# Swapping side chains on a minibinder for a thiamine-binding domain

The binder covers an exposed strand edge on its target, a thiamine-binding protein domain-containing protein, along with the largely nonpolar face of a neighbouring helix. The third strand of this 75-residue minibinder pairs with that edge through backbone hydrogen bonds, while its first helix lies against the target's helix. All structures and binding effects here are computed; none are measured.

Target sequence: MSVLLQMAMFPTDKSESKSKEVSEVIKIIKDSGMNYQLTSMATIIETSTMKEALALVEKCYLRLEELGCSRVYATLNFDIRIGHENRLKTKIESVEKHIGEVSK

Starting binder: NFFRRILKLLEKLHEKAERKGGTETISLEHPPLPVQYDGDTIIMNIILDVDENASPEEEAAIEAALEAVIAELDQ

Structure prediction before any mutation:
């Protein structure tokens, strides 16, 4: 099974600049060992189970809570496919087969 | 805590949606959209706005709305 999660998670209770708190979330994703891709608007994560994806989401949220964030906004967009793997890579490769190399 | 309870409900929603199809949007201020299943694909779109100062009534309402979506998949 391939679980693709597009996640943005950040505090909304204080300043306009959230770079430290967002960086802490990205560090947890990086340290998880899951395949991921940072983009300008969100992080795309691939896990083999929904349980793994949700455990990672919880860990990110608990870190923001630990940092004193009292209000957290999160977008969680799941695309889940049974019988697939490595879609973080293969979805882009499939597009490139049709139109050539794309920006990544 | 409230966030962990929501995540457990999302896991349950996924388990139910494996029998159906899924697109879902969840907000503390809005009722969730239906989960959609397209053969071997499940799409879930969730928005969470989690406020530590939310009243127990607000938290319970969101949990109940998510539980209602889960129950609709049990048909």
């Amino acid at each position: 099974m391939s679980v693709l999660l597009q996640m943005a998670m950040f505090p909304t209770d204080k300043s306009e600049s959230k770079s430290k708190e967002v960086s802490e979330v990205i560090k947890i994703i990086k340290d998880s060992g899951m395949n991921y891709q940072l983009t300008s608007m969100a992080t795309i994560i691939e896990t083999s189970t929904m349980k793994e994806a949700l455990a990672l989401v919880e860990k990110c949220y608990l870190r923001l809570e630990e940092l004193g964030c009292s209000r957290v906004y999160a977008t969680l967009n799941f695309d889940i496919r049974i019988g697939h793997e490595n879609r973080l890579k293969t979805k882009i490769e499939s597009v490139e087969k049709h139109i050539g190399e794309v920006s990544k | 805590n409230f966030f962990r309870r929501i995540l457990k409900l999302l896991e349950k929603l996924h388990e139910k949606a494996e029998r159906k199809g899924g697109t879902e949007t969840i907000s503390l201020e809005h009722p969730p959209l239906p989960v959609q299943y397209d053969g071997d694909t499940i799409i879930m779109n969730i928005i969470l706005d989690v406020d530590e100062n939310a009243s127990p009534e607000e938290e319970a309402a969101i949990e109940a709305a998510l539980e209602a979506v889960i129950a609709e998949l049990d048909q």

Each trial alters the current lead, the best design so far, and is compared with it. Residues belong to the binder unless marked as the target's.

## Trial 1: M44S and I46V

On the pairing strand, M44 touches target M50 and F78, and I46 also touches target F78. Do M44S and I46V sacrifice predicted binding strength?

Result: Yes, a great deal. V46 rests on target L76, but S44 only grazes the target, and the backbone bonds from positions 42 and 44 disappear. The smaller side chains probably leave the interface underfilled, though their separate shares are unknown.

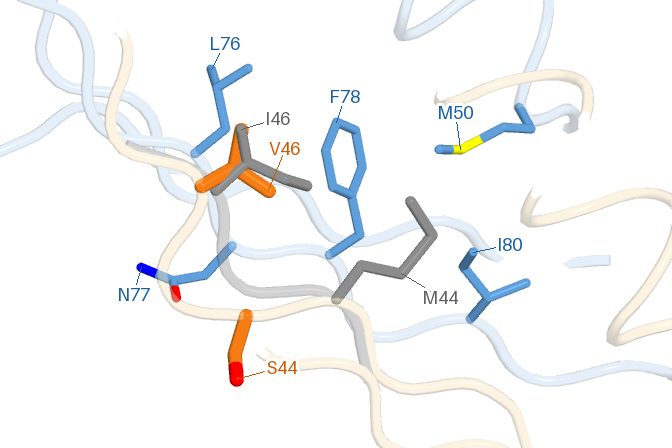
M44S and I46V near target M50, L76, N77, F78 and I80, with old side chains gray, new ones orange and target residues blue. Dashes in these pictures mark polar contacts in a single prediction; the text goes by what most predictions agree on, which may be fewer bonds.

## Trial 2: N1Y and T41Y

N1 brushes target L62, while strand residue T41 touches and hydrogen-bonds to target R81. With N1Y and T41Y, would you expect a stronger or weaker binder?

Result: Weaker, by prediction. Y1 finds no lasting partner, and Y41 touches target R81 without the hydrogen bond. That loss may outweigh a new bond from N45 to target N77.

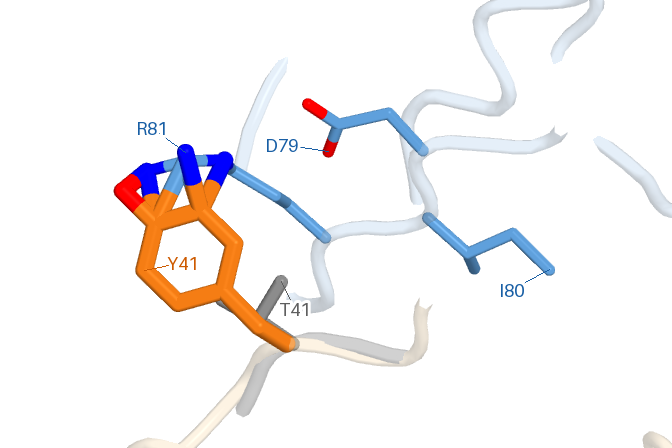
T41Y beside target D79, I80 and R81.

## Trial 3: L7F

L7, in the first helix, sits against target V57 and E58. Gain, loss or no change in predicted binding from L7F?

Result: Loss. F7 keeps both partners, N45 bonds to target N77, and L48 meets target L76. These contacts do not explain the decline; perhaps a rigid ring fits less well between the helices.

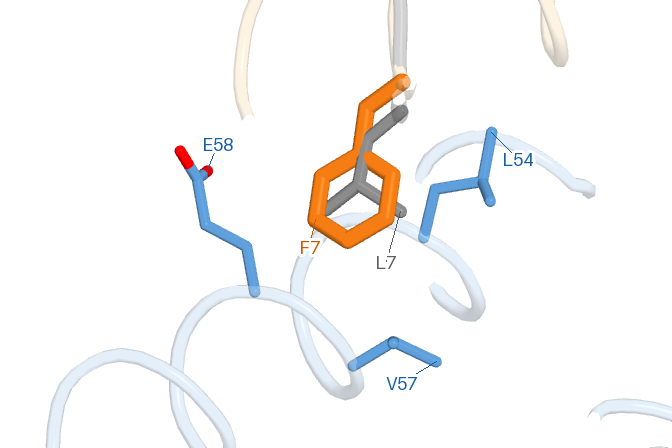
L7F facing target L54, V57 and E58.

## Trial 4: H14F and E24G

H14, in the first helix, touches target M1, M50 and I80. E24, in the first strand, has no stable target contact. Do H14F and E24G sacrifice predicted binding strength?

Result: No, predicted strength improves, and both swaps enter the current lead. F14 keeps the same nonpolar neighbours, which plausibly suit it better than polar histidine, although E24G may contribute. D40, N45 and I46 settle against target I82, N77 and L76 respectively, while I43 leaves target D79.

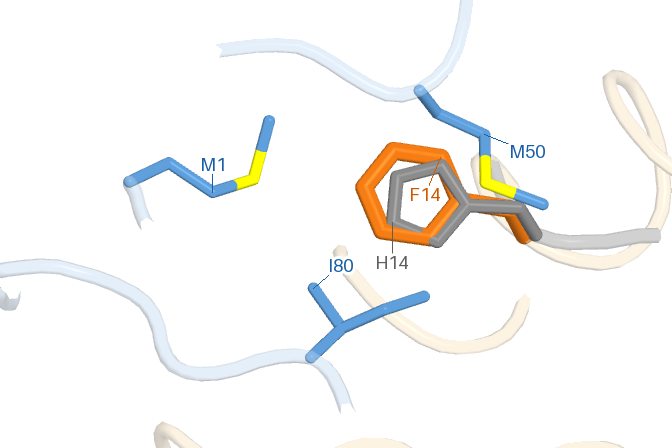
H14F among target M1, M50 and I80.

## Trial 5: L10K and D40N

Helix residue L10 lightly contacts target M50, L54 and L76. Loop residue D40 touches target I82 and bonds to its backbone. Would L10K with D40N give a stronger or weaker predicted binder?

Result: Much weaker in the prediction, with no reliable bound arrangement from which to read contacts. A charge among nonpolar residues is a likely cause, but D40N cannot be cleared.

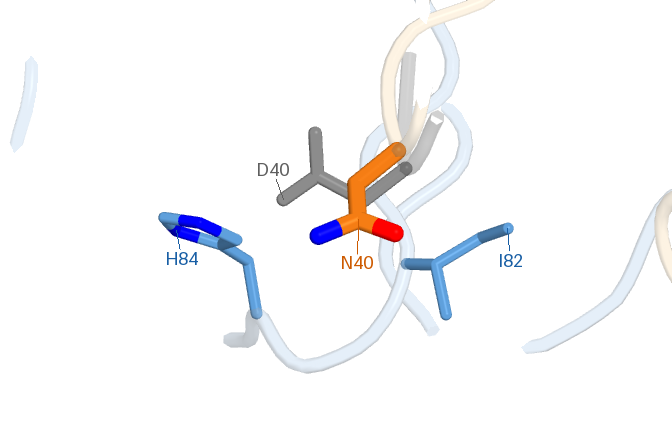
D40N with target I82 and H84.

## Trial 6: L7F and I47T

L7 touches target V57 and E58, and strand residue I47 lies on target Y73. Gain, loss or no change in modelled binding from L7F with I47T?

Result: A large loss. T47 still meets target Y73, but F7 trades target V57 for L54, F3 leaves target V57, and F14 trades target M1 and I80 for F78. The added bulk may displace the helix, though I47T could share responsibility.

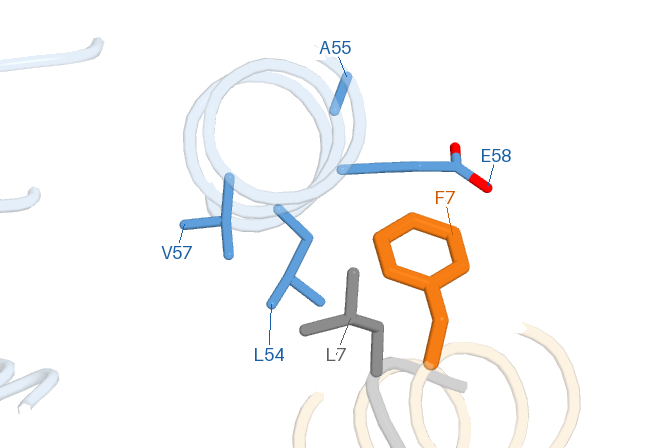
L7F alongside target L54, A55, V57 and E58.

## Trial 7: F3V and L48H

Helix residue F3 rests on target V57 and Y61, while strand residue L48 pairs with the backbone of target A74. Do F3V and L48H sacrifice predicted binding strength?

Result: Yes, severely, and the binder's placement becomes uncertain. Shrinking one nonpolar side chain and making another polar may undermine helix and strand together, but neither effect is isolated.

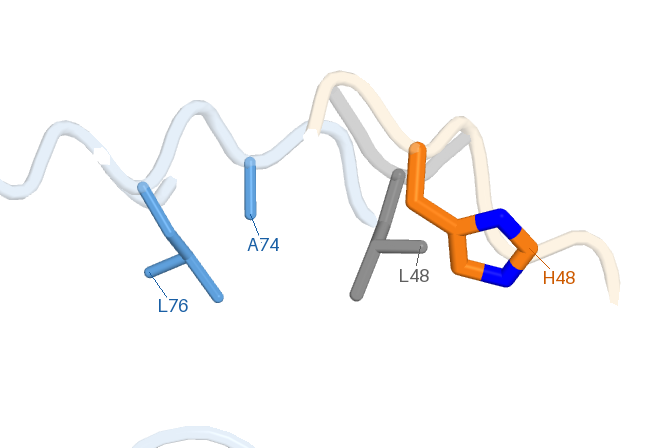
L48H near target A74 and L76.

## Trial 8: E72K

E72, in the second helix, makes no persistent contact with the target. If E72K reverses its charge, would you expect a stronger or weaker binder?

Result: Neither; predicted binding is comparable to before, and the swap is not kept. K72 also lacks a target partner, which probably explains the tolerance.

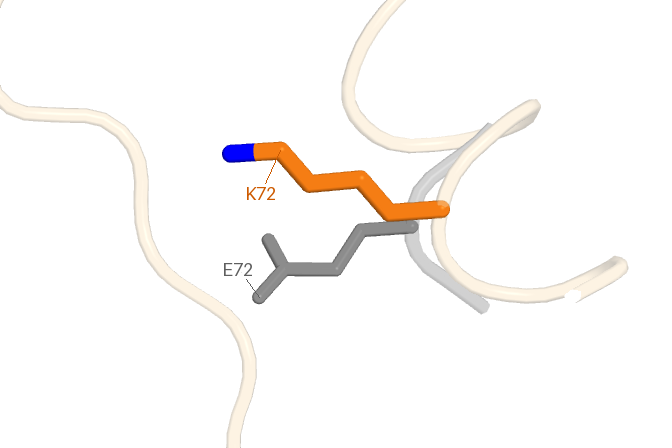
E72K, with no target residue close enough to show.

## Trial 9: D74E

D74, near the end of the second helix, has no regular partner on the target. Gain, loss or no change in predicted binding from D74E?

Result: Gain, and D74E joins H14F and E24G in the current lead. E74 has no lasting target contact either, so the interface offers no explanation. Glutamate generally suits helices better than aspartate and might stabilize the binder itself.

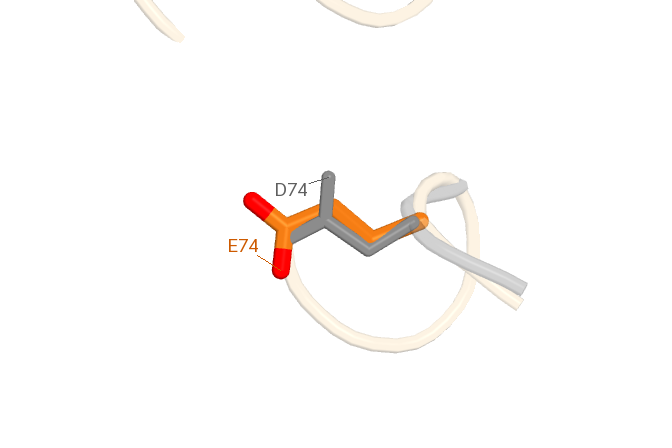
D74E, with no target residue within drawing range.

## Trial 10: E52K

E52, in the loop after the pairing strand, touches target S70 and bonds to its backbone. Does E52K sacrifice predicted binding strength?

Result: Yes, predicted strength is sacrificed. K52 preserves both interactions, while I46 gains target F78 and N45 stops resting on target N77. The contacts give no clear reason for the decline.

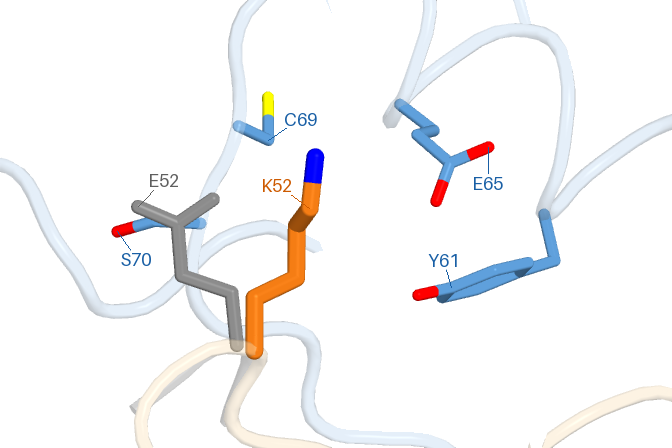
E52K near target Y61, E65, C69 and S70.

## Trial 11: I47P

I47 extends from the pairing strand onto target Y73. With I47P, would you expect a stronger or weaker binder?

Result: Weaker, as modelled. P47 only skims target Y73 and A74. L10 gains target L54, but L7 loses target V57 and I46 loses target L76. Proline restricts the backbone and lacks an amide hydrogen, so it probably distorts the strand.

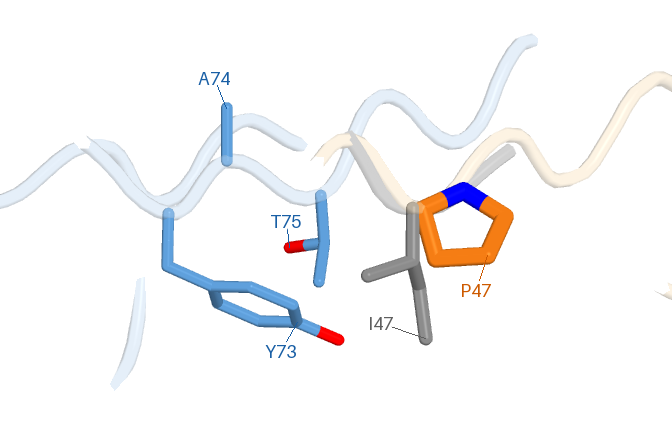
I47P opposite target Y73, A74 and T75.

## Trial 12: R4E and E18D

In the first helix, R4 forms a salt bridge with target E58, and E18 touches target I82. Gain, loss or no change in computed binding from R4E with E18D?

Result: A large loss. E4 puts a negative charge beside target E58, and the shorter D18 hardly reaches target I82. Turning attraction into repulsion is the likelier cause, though the swaps are not tested apart.

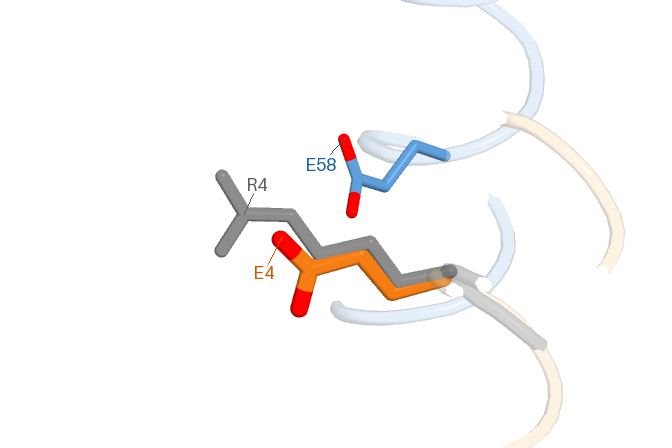
R4E next to target E58.

## Trial 13: D49W

Strand residue D49 makes a salt bridge to target R71 and leans on target Y73. Does D49W sacrifice predicted binding strength?

Result: Yes, by a wide margin. W49 touches target T12 and Y73, but the salt bridge is gone and packing shifts along the strand. Extra aromatic surface apparently cannot replace the charge pair.

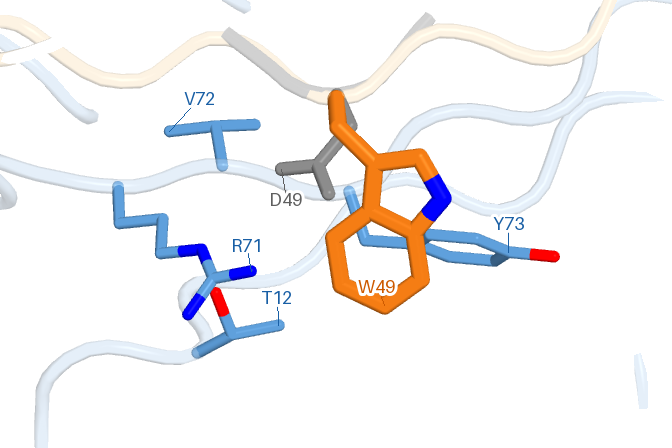
D49W with target T12, R71, V72 and Y73.

## Trial 14: M44I and I47P

M44 contacts target M50 and F78, and I47 contacts target Y73. Would M44I with I47P make the predicted binding stronger or weaker?

Result: Much weaker in the model. I44 holds target F78 but misses target M50, and P47 makes only glancing contacts. The drop exceeds that from I47P alone, suggesting that losing methionine's reach adds to the cost.

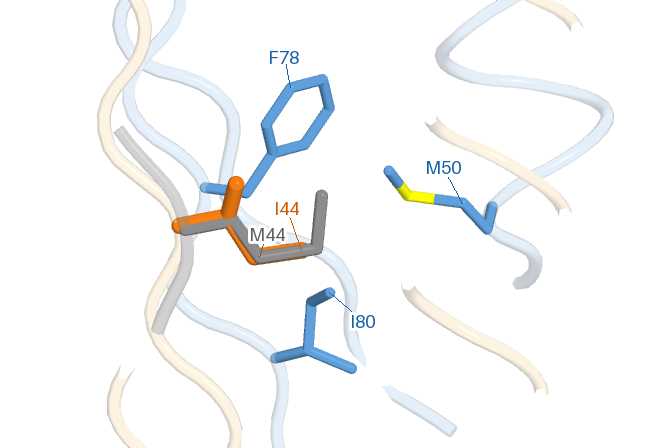
M44I near target M50, F78 and I80.

## Trial 15: I46M

Midway along the pairing strand, I46 lies against target L76 and bonds to its backbone. Gain, loss or no change in predicted binding from I46M?

Result: Loss. M46 keeps the backbone bond but not the packing, and N45 loses its hydrogen bond to target N77. Branched isoleucine probably supports the strand better than flexible methionine.

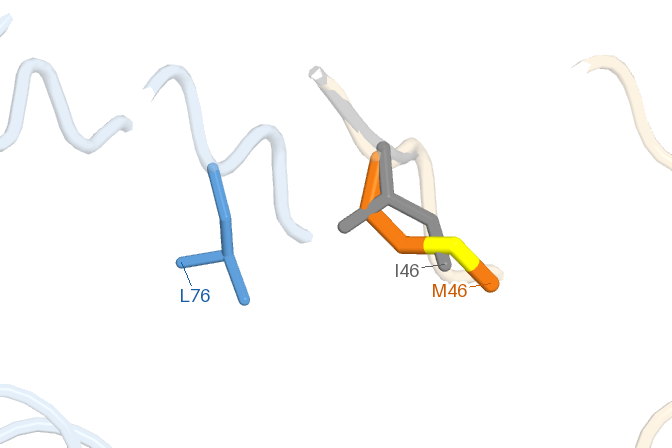
I46M beside target L76.

## Trial 16: M44I and E52K

M44 spans target M50 and F78, while E52 meets target S70. Do M44I and E52K sacrifice modelled binding strength?

Result: Yes. Both backbone bonds survive and L10 gains target L54, but I44 again falls short of target M50. E52K alone already lowers predicted binding, so the share due to M44I is unclear.

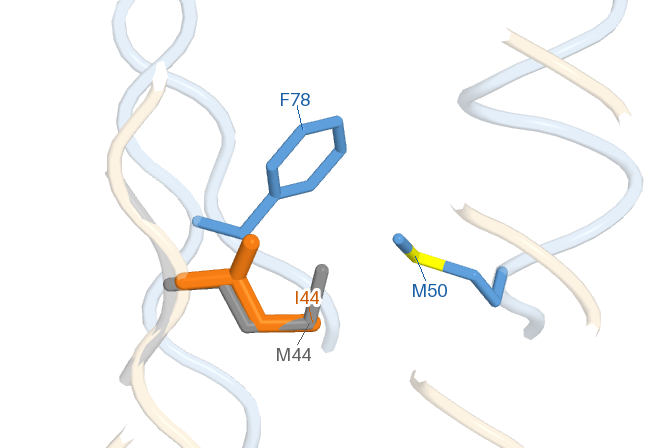
M44I with target M50 and F78.

## Trial 17: L48V and D51S

On the pairing strand, L48 bonds to the backbone of target A74, and D51 forms a salt bridge with target R71. With L48V and D51S, would you expect a stronger or weaker binder?

Result: Far weaker, by prediction. V48 retains its bond, S51 touches target R71 without a salt bridge, and D40 no longer rests on target I82. The missing charge is a plausible cause, though valine's smaller size may also matter.

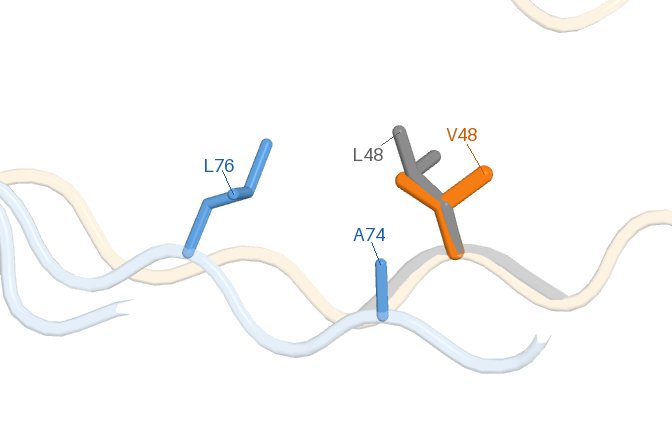
L48V opposite target A74 and L76.

## Trial 18: I42Y and E52Y

Near opposite ends of the pairing strand, I42 and E52 touch and make backbone bonds with target I80 and S70 respectively. Gain, loss or no change in predicted binding from I42Y with E52Y?

Result: A large loss. Y42 adds target I82, and Y52 spreads over the target, hydrogen-bonding to the backbone of its Y61 and E65. However, E18, N45 and I46 lose their packing against target I82, N77 and L76. The rings may gain their contacts at the expense of the overall fit.

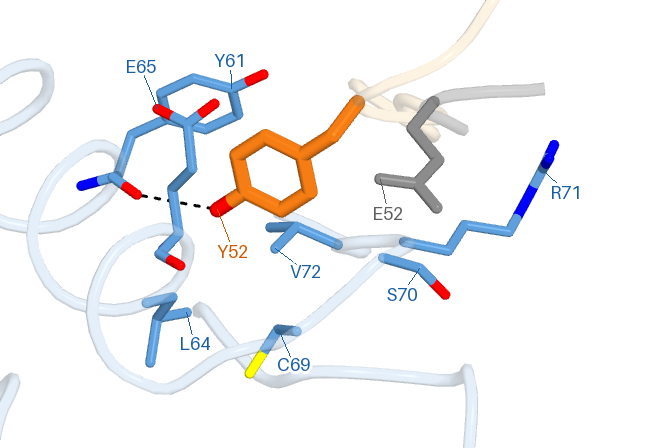
E52Y among target Y61, L64, E65, C69, S70, R71 and V72.

## Trial 19: L10F and E18W

In the first helix, L10 grazes target M50, L54 and L76, and E18 touches target I82. Do L10F and E18W sacrifice predicted binding strength?

Result: Yes, predicted strength falls. W18 reaches target M1 and I82, while F10 merely brushes target L54 and N45 loses its packing on target N77. The contacts do not show which swap is responsible.

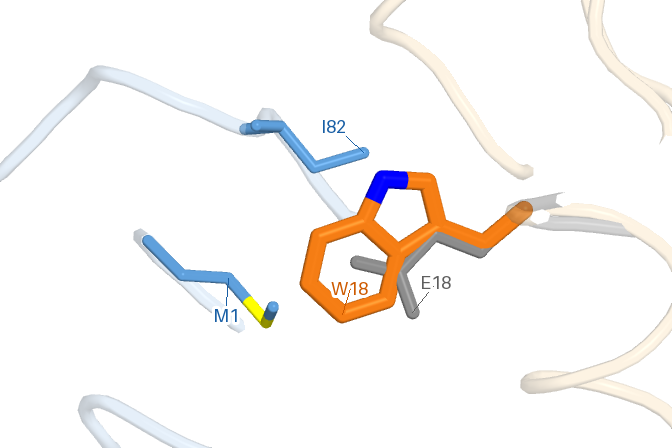
E18W beside target M1 and I82.

## The design with H14F, E24G and D74E

The best design overall carries these three swaps. It is predicted to bind far better than the start, and its interface is modelled with confidence.

Final binder: NFFRRILKLLEKLFEKAERKGGTGTISLEHPPLPVQYDGDTIIMNIILDVDENASPEEEAAIEAALEAVIAELEQ

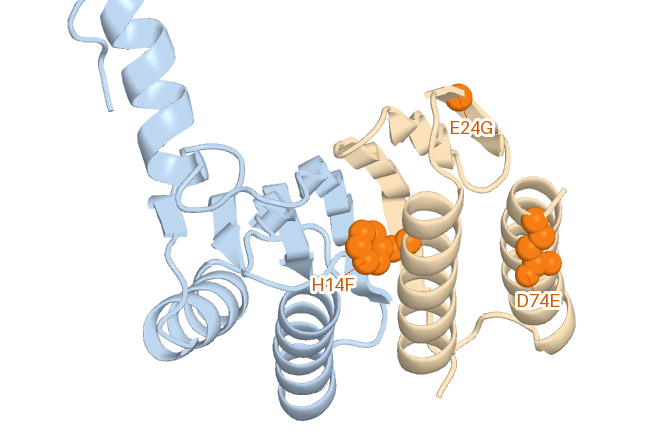
The whole final complex, with the target pale blue, the binder pale orange and side chains that differ from the start as orange spheres.

## What this target wants from a binder

The predictions favor an undistorted strand, with positions 40 to 52 pairing along the target from its I82 to its S70. They prefer long, nonpolar methionine at 44 and branched isoleucine at 46 and 47.

On the first helix, they favor nonpolar side chains of fitting size: F3 and L7 against target V57, and F14 among target M1, M50 and I80. Complementary charges complete the interface, with R4 facing target E58, and D49 and D51 facing target R71. The evidence for positions 3, 4, 14, 44 and 51 comes from paired swaps and is less certain. Glutamate is preferred at 52 and 74 for reasons the contacts do not reveal.

The predictions argue against proline in the pairing strand, broken salt bridges and, more tentatively, polar residues at 10, 44 or 48. Designs with aromatic rings at 7, 10, 18, 41, 42, 49 or 52 all fare worse, even when the ring touches more of the target.